Side-chain substitutions in a minibinder against methionine–tRNA ligase

An arginine stood out at the site studied on the target, methionine–tRNA ligase. Its side chain offered both a charged tip for pairing and a long stem for packing, and it lay near a nonpolar patch flanked by other basic residues. All structures and outcomes described here came from computational prediction, and none was measured in an experiment.

Target sequence: MDNIGFEDFAKMDLRVAEVKECEDVPGADKLYRLTIDVGEERTIVAGIKQHYTREELIGKRIAVVVNLEPRKLRGIMSHGMLLAASNEDKSSVVLLTLDKDIPNGSKIS

Starting binder, 77 residues: SATVRRLAELARMELEDMAQLVADYEVDRRERAERGEGPEEFDWADAVRWIHDAVNMLVEPLPSDFLERGLMYAEQQ

Predicted starting complex, target first:
């Protein structure tokens, strides 16, 4: 139960994305609506408002899983999930980013 | 409702936040049902699984035993 096969890992489509826009979600004090460039434009919803300001996020390169089933949250259809490292109580949430430059939409594996 | 309150306790989140997640689930469930893809009626076990996934997708805190304990409670409802 501790190990997975590579085939299970390979089911995830992970991509380089760039945050292009960051908007508050009305009535939701922990959520951002992010417009990201993942080789195409996408909207995702993320609960990182207590950890990152809009200024910190605009232009940031992040890792996103793009083939999760979309979910409608607060009336917004979210088309992916950003990857972050966090401690157990999520008092610290830190986004994964890129060490060097590569095009938006590049495959992560 | 008592179920929403209990789920909020298990998730260690504010009652209002859990209530909103349940409302979001119901909207999503109805839309799925209209496409023939989900439960025709509200189902607490489906709701718990949906909420577990949604909270994790948002990168928000959720106790690791929420899914197990939530499903156990849903079975009693």
């Amino acid at each position: 139960m501790d190990n997975i096969g590579f085939e299970d890992f390979a089911k995830m489509d992970l991509r380089v994305a760039e945050v292009k826009e960051c908007e508050d979600v009305p009535g939701a004090d922990k959520l951002y609506r992010l417009t990201i460039d993942v080789g195409e434009e996408r909207t995702i919803v993320a609960g990182i408002k207590q950890h990152y300001t809009r200024e910190e996020l605009i232009g940031k390169r992040i890792a996103v899983v793009v083939n999760l089933e979309p979910r409608k949250l607060r009336g917004i259809m979210s088309h992916g999930m950003l990857l972050a490292a966090s401690n157990e109580d999520k008092s610290s949430v830190v986004l994964l980013t890129l060490d060097k430059d590569i095009p938006n939409g590049s495959k992560i594996s | 409702s008592a179920t929403v309150r209990r789920l909020a306790e298990l998730a260690r989140m504010e009652l209002e936040d859990m209530a909103q997640l349940v409302a979001d689930y119901e909207v999503d469930r109805r839309e799925r049902a209209e496409r023939g893809e989900g439960p025709e009626e509200f189902d607490w076990a489906d709701a718990v699984r949906w909420i577990h996934d949604a909270v994790n997708m948002l990168v928000e805190p959720l106790p690791s035993d929420f899914l197990e304990r939530g499903l156990m409670y849903a079975e009693q409802q």

That arginine, target R71, met D53 and M57 on helix 3 of the starting binder. Helix 2 faced target K72 and R74, while the loop after helix 3 lay against target G47 and K90. Each candidate was made from the incumbent, the best design up to that point, and compared with it.

1. V59R replaced a valine in the binder's loop that packed against target K90. The predicted binding verdict was unfavorable, and the starting design remained the incumbent. The arginine formed a hydrogen bond to the backbone of target L82 but gave up the packing. That bond may not have repaid the cost of fitting a long, positive side chain near a lysine.

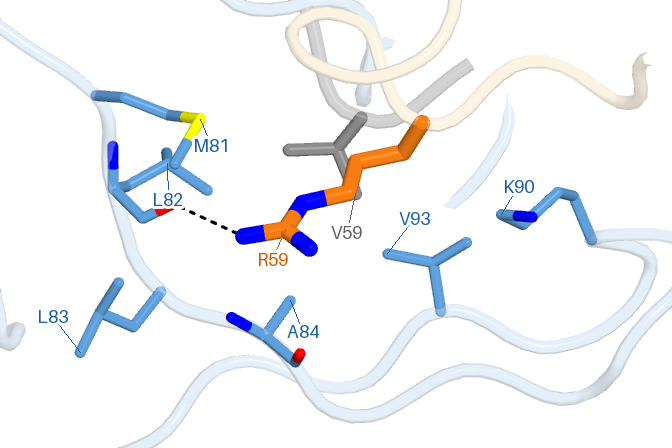
V59R near target L82, A84 and K90, with the old side chain gray, the new one orange and target residues blue. Here and below, any dashes link polar atoms that lie close in one sampled model; the text goes by what most predictions agree on, which may be fewer bonds.

2. V27P changed a helix 2 valine that only grazed target K72. Computationally, this candidate bound comparably to the incumbent, and it was not kept. The proline had no lasting target contact, and binder E31 lost its salt bridge to target K72. Proline usually strains a helix, but any disturbance here seemed to cost little.

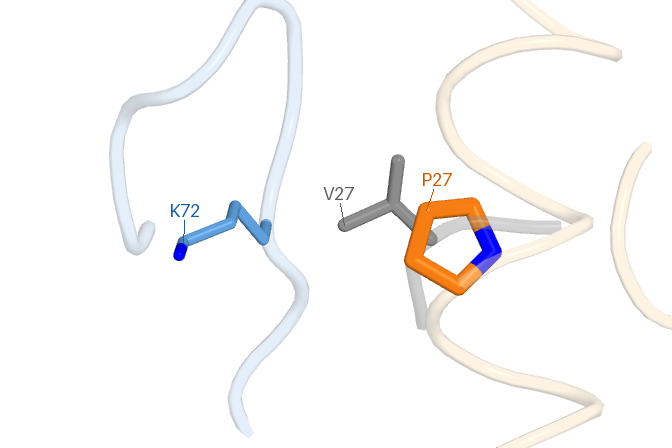
V27P beside target K72.

3. L58H altered the helix 3 leucine that nestled against target L31, V45, A46 and L73 and shared a backbone hydrogen bond with target G47. After this substitution, the binder was predicted to bind far more loosely, so leucine stayed. No reliable bound arrangement emerged, leaving the new contacts unknown. A polar ring plausibly suited this nonpolar patch poorly.

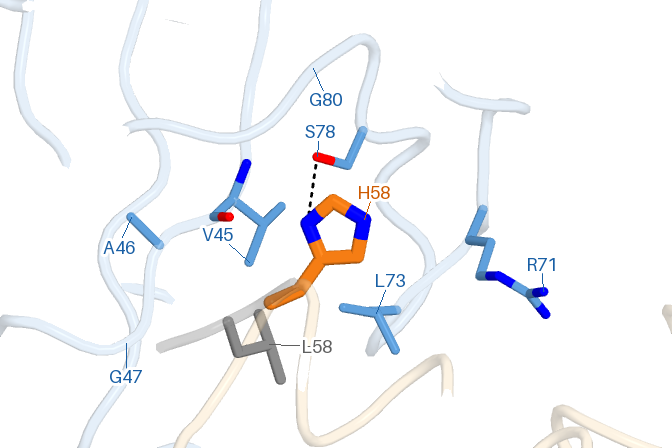
L58H with target V45, A46, G47 and L73.

4. V59H exchanged the loop valine resting on target K90. With histidine in place, the binder outperformed the incumbent in the predictions and replaced it. The histidine hydrogen-bonded to the backbone of target L82 and packed against target A84. Since arginine had also bonded to that backbone, the advantage probably came from the fit of a compact, largely uncharged ring.

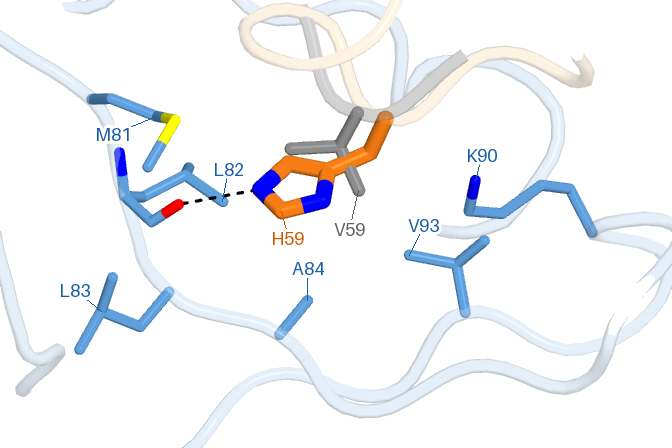
V59H near target L82, A84 and K90.

5. E60S shortened a loop glutamate that brushed target K30, L31, G47 and K90. The computed verdict on binding was neutral, and the incumbent stood. The serine kept only a faint contact with target K90, suggesting that the glutamate's charge had contributed little despite the nearby lysines.

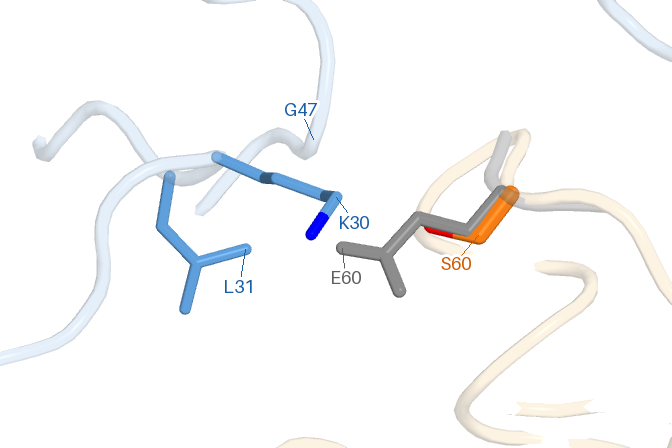
E60S beside target K30, L31 and G47.

6. M57R replaced a helix 3 methionine lying against target L68, R71 and M81. Modelled binding was comparable to the incumbent's, and methionine was retained. The arginine preserved that packing and added a hydrogen bond to the backbone of target E69, but brought positive charge close to target R71. The bond and the repulsion may have cancelled.

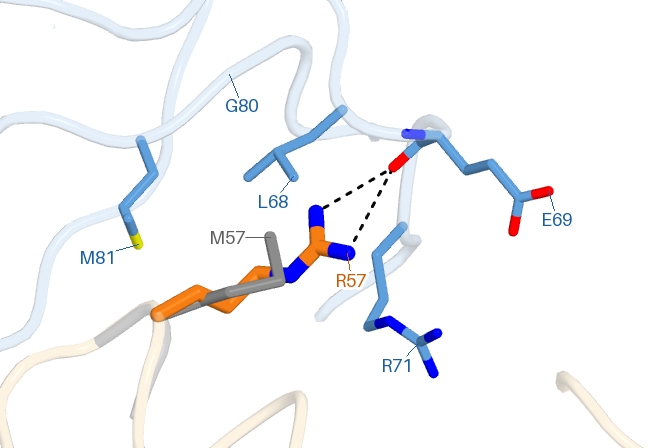
M57R among target L68, E69, R71 and M81.

7. E60L returned to the glutamate that skimmed target K30, L31, G47 and K90. The binder was now expected to bind more tightly, and E60L joined V59H in the incumbent. The leucine packed against target K30 and G47, while binder A54 gained contact with target R71. A sizeable nonpolar side chain probably settled along the lysine's hydrocarbon stem better than glutamate or serine had.

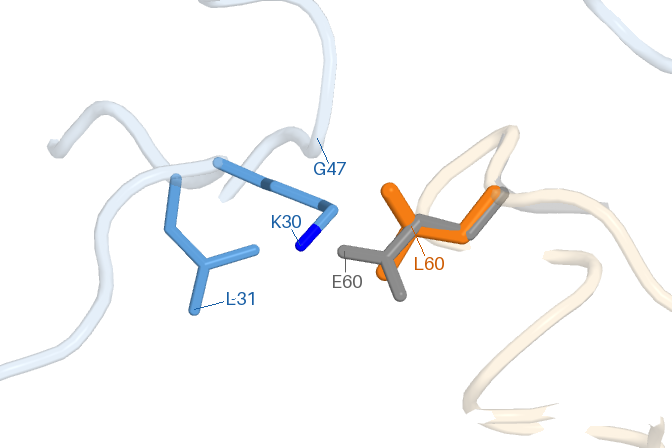
E60L beside target K30, L31 and G47.

8. A54T enlarged the helix 3 alanine that rested on target R71. With threonine in place, the binder matched the incumbent in predicted binding and was set aside. The threonine kept the packing and added a hydrogen bond to the same arginine. Such a bond may bring little net gain when it merely replaces bonds to water.

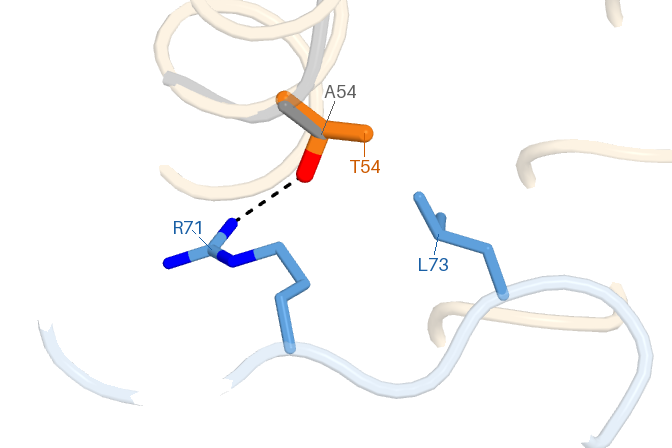
A54T near target R71 and L73.

9. E31D shortened the helix 2 glutamate that formed a salt bridge with target K72. The predicted verdict was neutral, so glutamate stayed. The aspartate, apparently too short to reach, made no persistent target contact. As with V27P, the bridge vanished without a clear penalty, which suggested that it carried little weight.

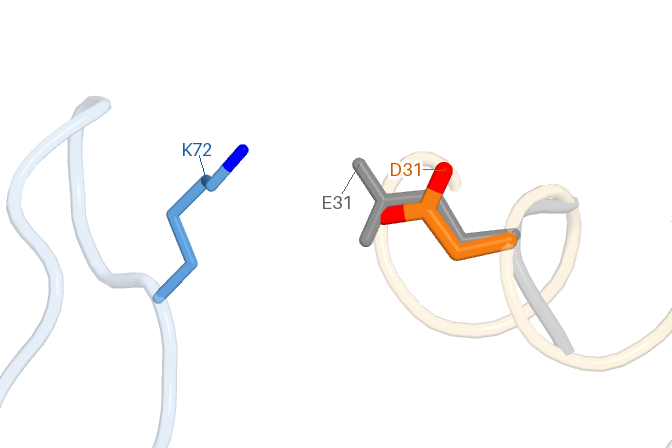
E31D beside target K72.

10. L58R put arginine in place of the leucine that contacted target L31, V45, A46 and L73 and bonded to the backbone of target G47. Computationally, this candidate bound far less favorably than the incumbent and was dropped. The arginine retained all those contacts; elsewhere, binder W50 gained packing against target L73, and binder D24 lost its packing against target R74. The contacts alone did not explain so large a fall, but burying a charge among nonpolar groups was a likely cause.

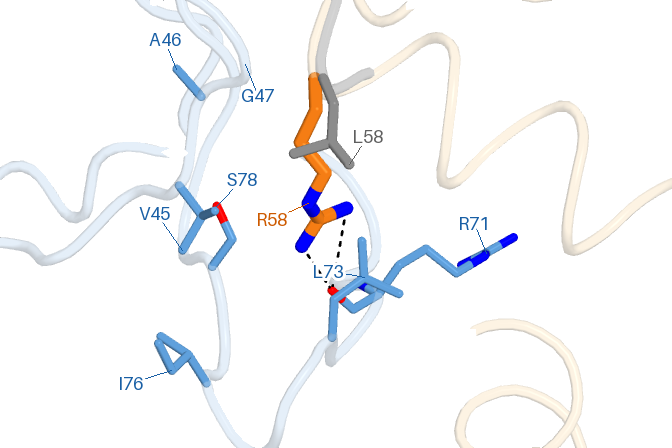
L58R with target V45, A46, G47, R71 and L73.

11. Q20G removed the side chain of a helix 2 glutamine that leaned on target R74. After this substitution, the binder was predicted to bind more tightly, and Q20G was carried forward with V59H and E60L. The glycine's backbone hydrogen-bonded to target R74. Clearing space may have let the arginine reach the main chain, outweighing glycine's usual cost to a helix.

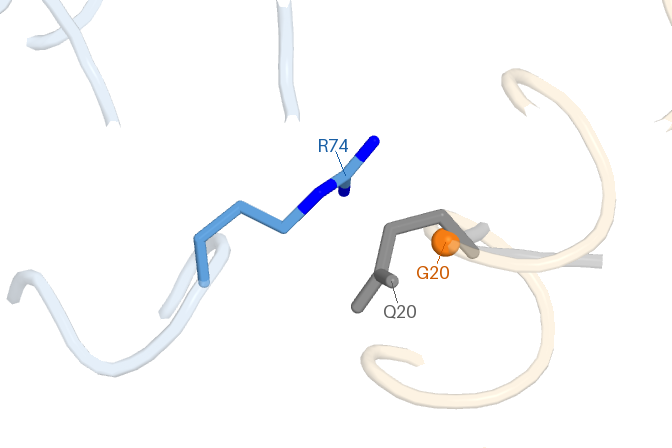
Q20G beside target R74.

12. L58Y placed tyrosine where leucine packed against target L31, V45, A46 and L73 and made its backbone bond to target G47. In the predictions, the binder underperformed the incumbent by a wide margin, and leucine remained. The tyrosine kept the backbone bond and the contacts with target V45 and L73 but lost the others, and binder A54 no longer packed against target R71. The ring was probably too bulky to seat properly.

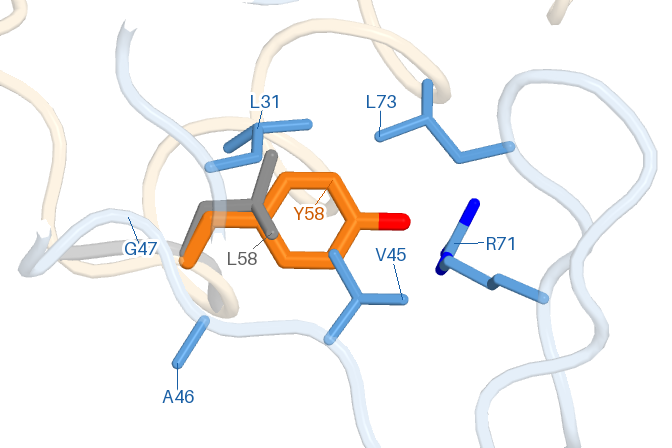
L58Y with target L31, V45, A46, G47 and L73.

13. L60M exchanged the loop leucine lying against target K30 and G47. The modelled binding verdict was neutral, leaving the incumbent unchanged. The methionine made the same contacts, and binder D17 gained packing against target K30. Nonpolar side chains of similar size appeared to serve equally well here.

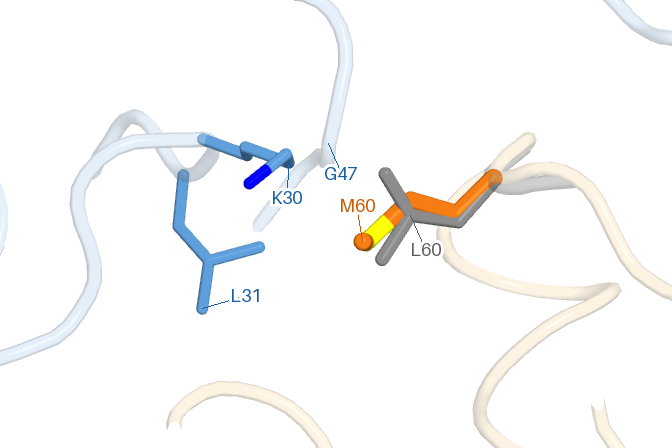
L60M beside target K30, L31 and G47.

14. L58I swapped in an isomer of the leucine that touched target L31, V45, A46 and L73 and bonded to target G47. Computed binding was comparable to the incumbent's, and leucine was kept. The isoleucine held the backbone bond and the packing against target V45 and A46, though not L31 or L73. Aliphatic character and size seemed to matter more than preserving every contact.

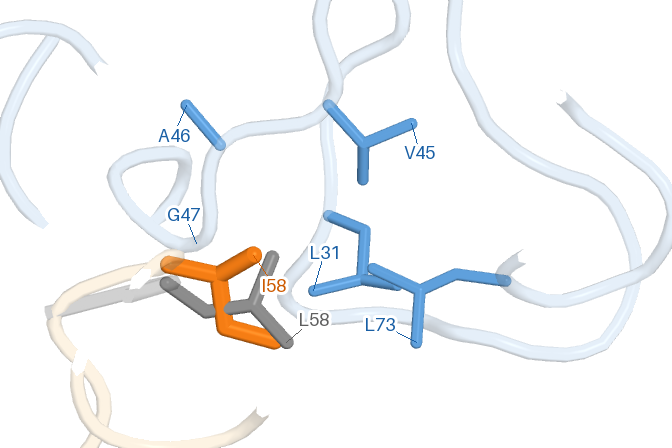
L58I with target L31, V45, A46, G47 and L73.

15. E14H replaced a loop glutamate that formed a salt bridge with target K30. Afterwards, the binder was expected to bind much as before, and the substitution was not adopted. The histidine only grazed the lysine, so this bridge too appeared to be a minor contributor.

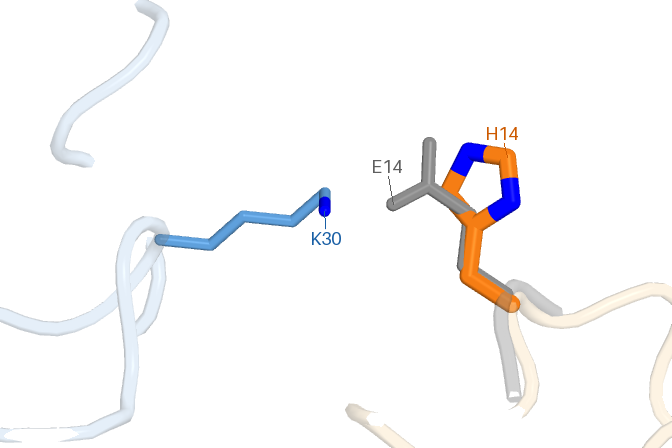
E14H beside target K30.

16. W50H changed a helix 3 tryptophan that, in the incumbent, lay against target R71. With histidine in place, the binder underperformed the incumbent in predicted binding, so tryptophan stayed. The histidine hydrogen-bonded to target R71 through both backbone and side chain, binder D53 gained a salt bridge to that arginine, and binder D24 bonded to the backbone of target G75. However, target R74 lost its hydrogen bond with binder G20 and its salt bridge with binder D24, and target K72 lost its bridge with binder E31. The large ring may have provided packing that also kept helix 2 in position.

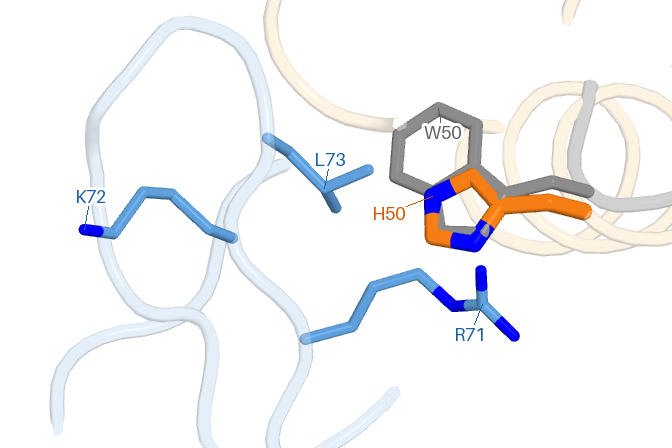
W50H near target R71, K72 and L73.

The best design overall carried Q20G+V59H+E60L. It ranked far above the start in predicted binding, and its interface was modelled with confidence.

Final binder: SATVRRLAELARMELEDMAGLVADYEVDRRERAERGEGPEEFDWADAVRWIHDAVNMLHLPLPSDFLERGLMYAEQQ

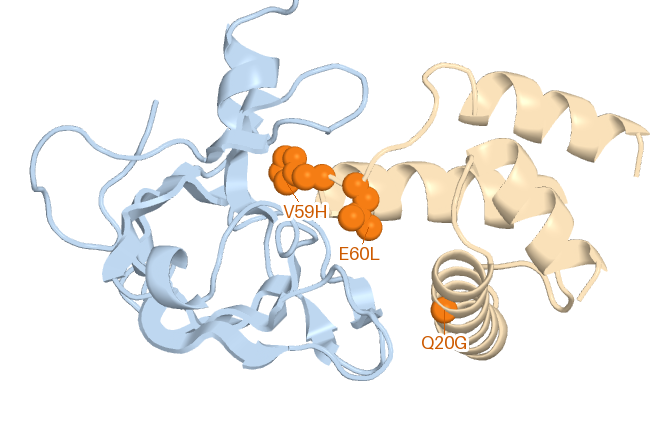
The final complex, with the target pale blue, the binder pale orange and the Q20G+V59H+E60L positions as orange spheres.

Above all, the predictions favored a medium-sized aliphatic side chain at binder position 58, leucine or isoleucine, seated on target V45 and A46 with a backbone bond to target G47. In the adjoining binder loop, they favored histidine at 59, against target L82 and A84, and leucine or methionine at 60, against target K30 and G47. Facing the target's arginines, they preferred glycine to glutamine at binder position 20 and tryptophan to histidine at 50.

The choices they disfavored were histidine, arginine or tyrosine at binder position 58 and, less severely, arginine at 59 or histidine at 50. The salt bridges from binder E14 and E31 appeared individually dispensable, and extra hydrogen bonds from positions 54 and 57 brought no clear gain. Despite the site's many charges, predicted binding seemed to depend more on well-fitted packing than on added polar contacts.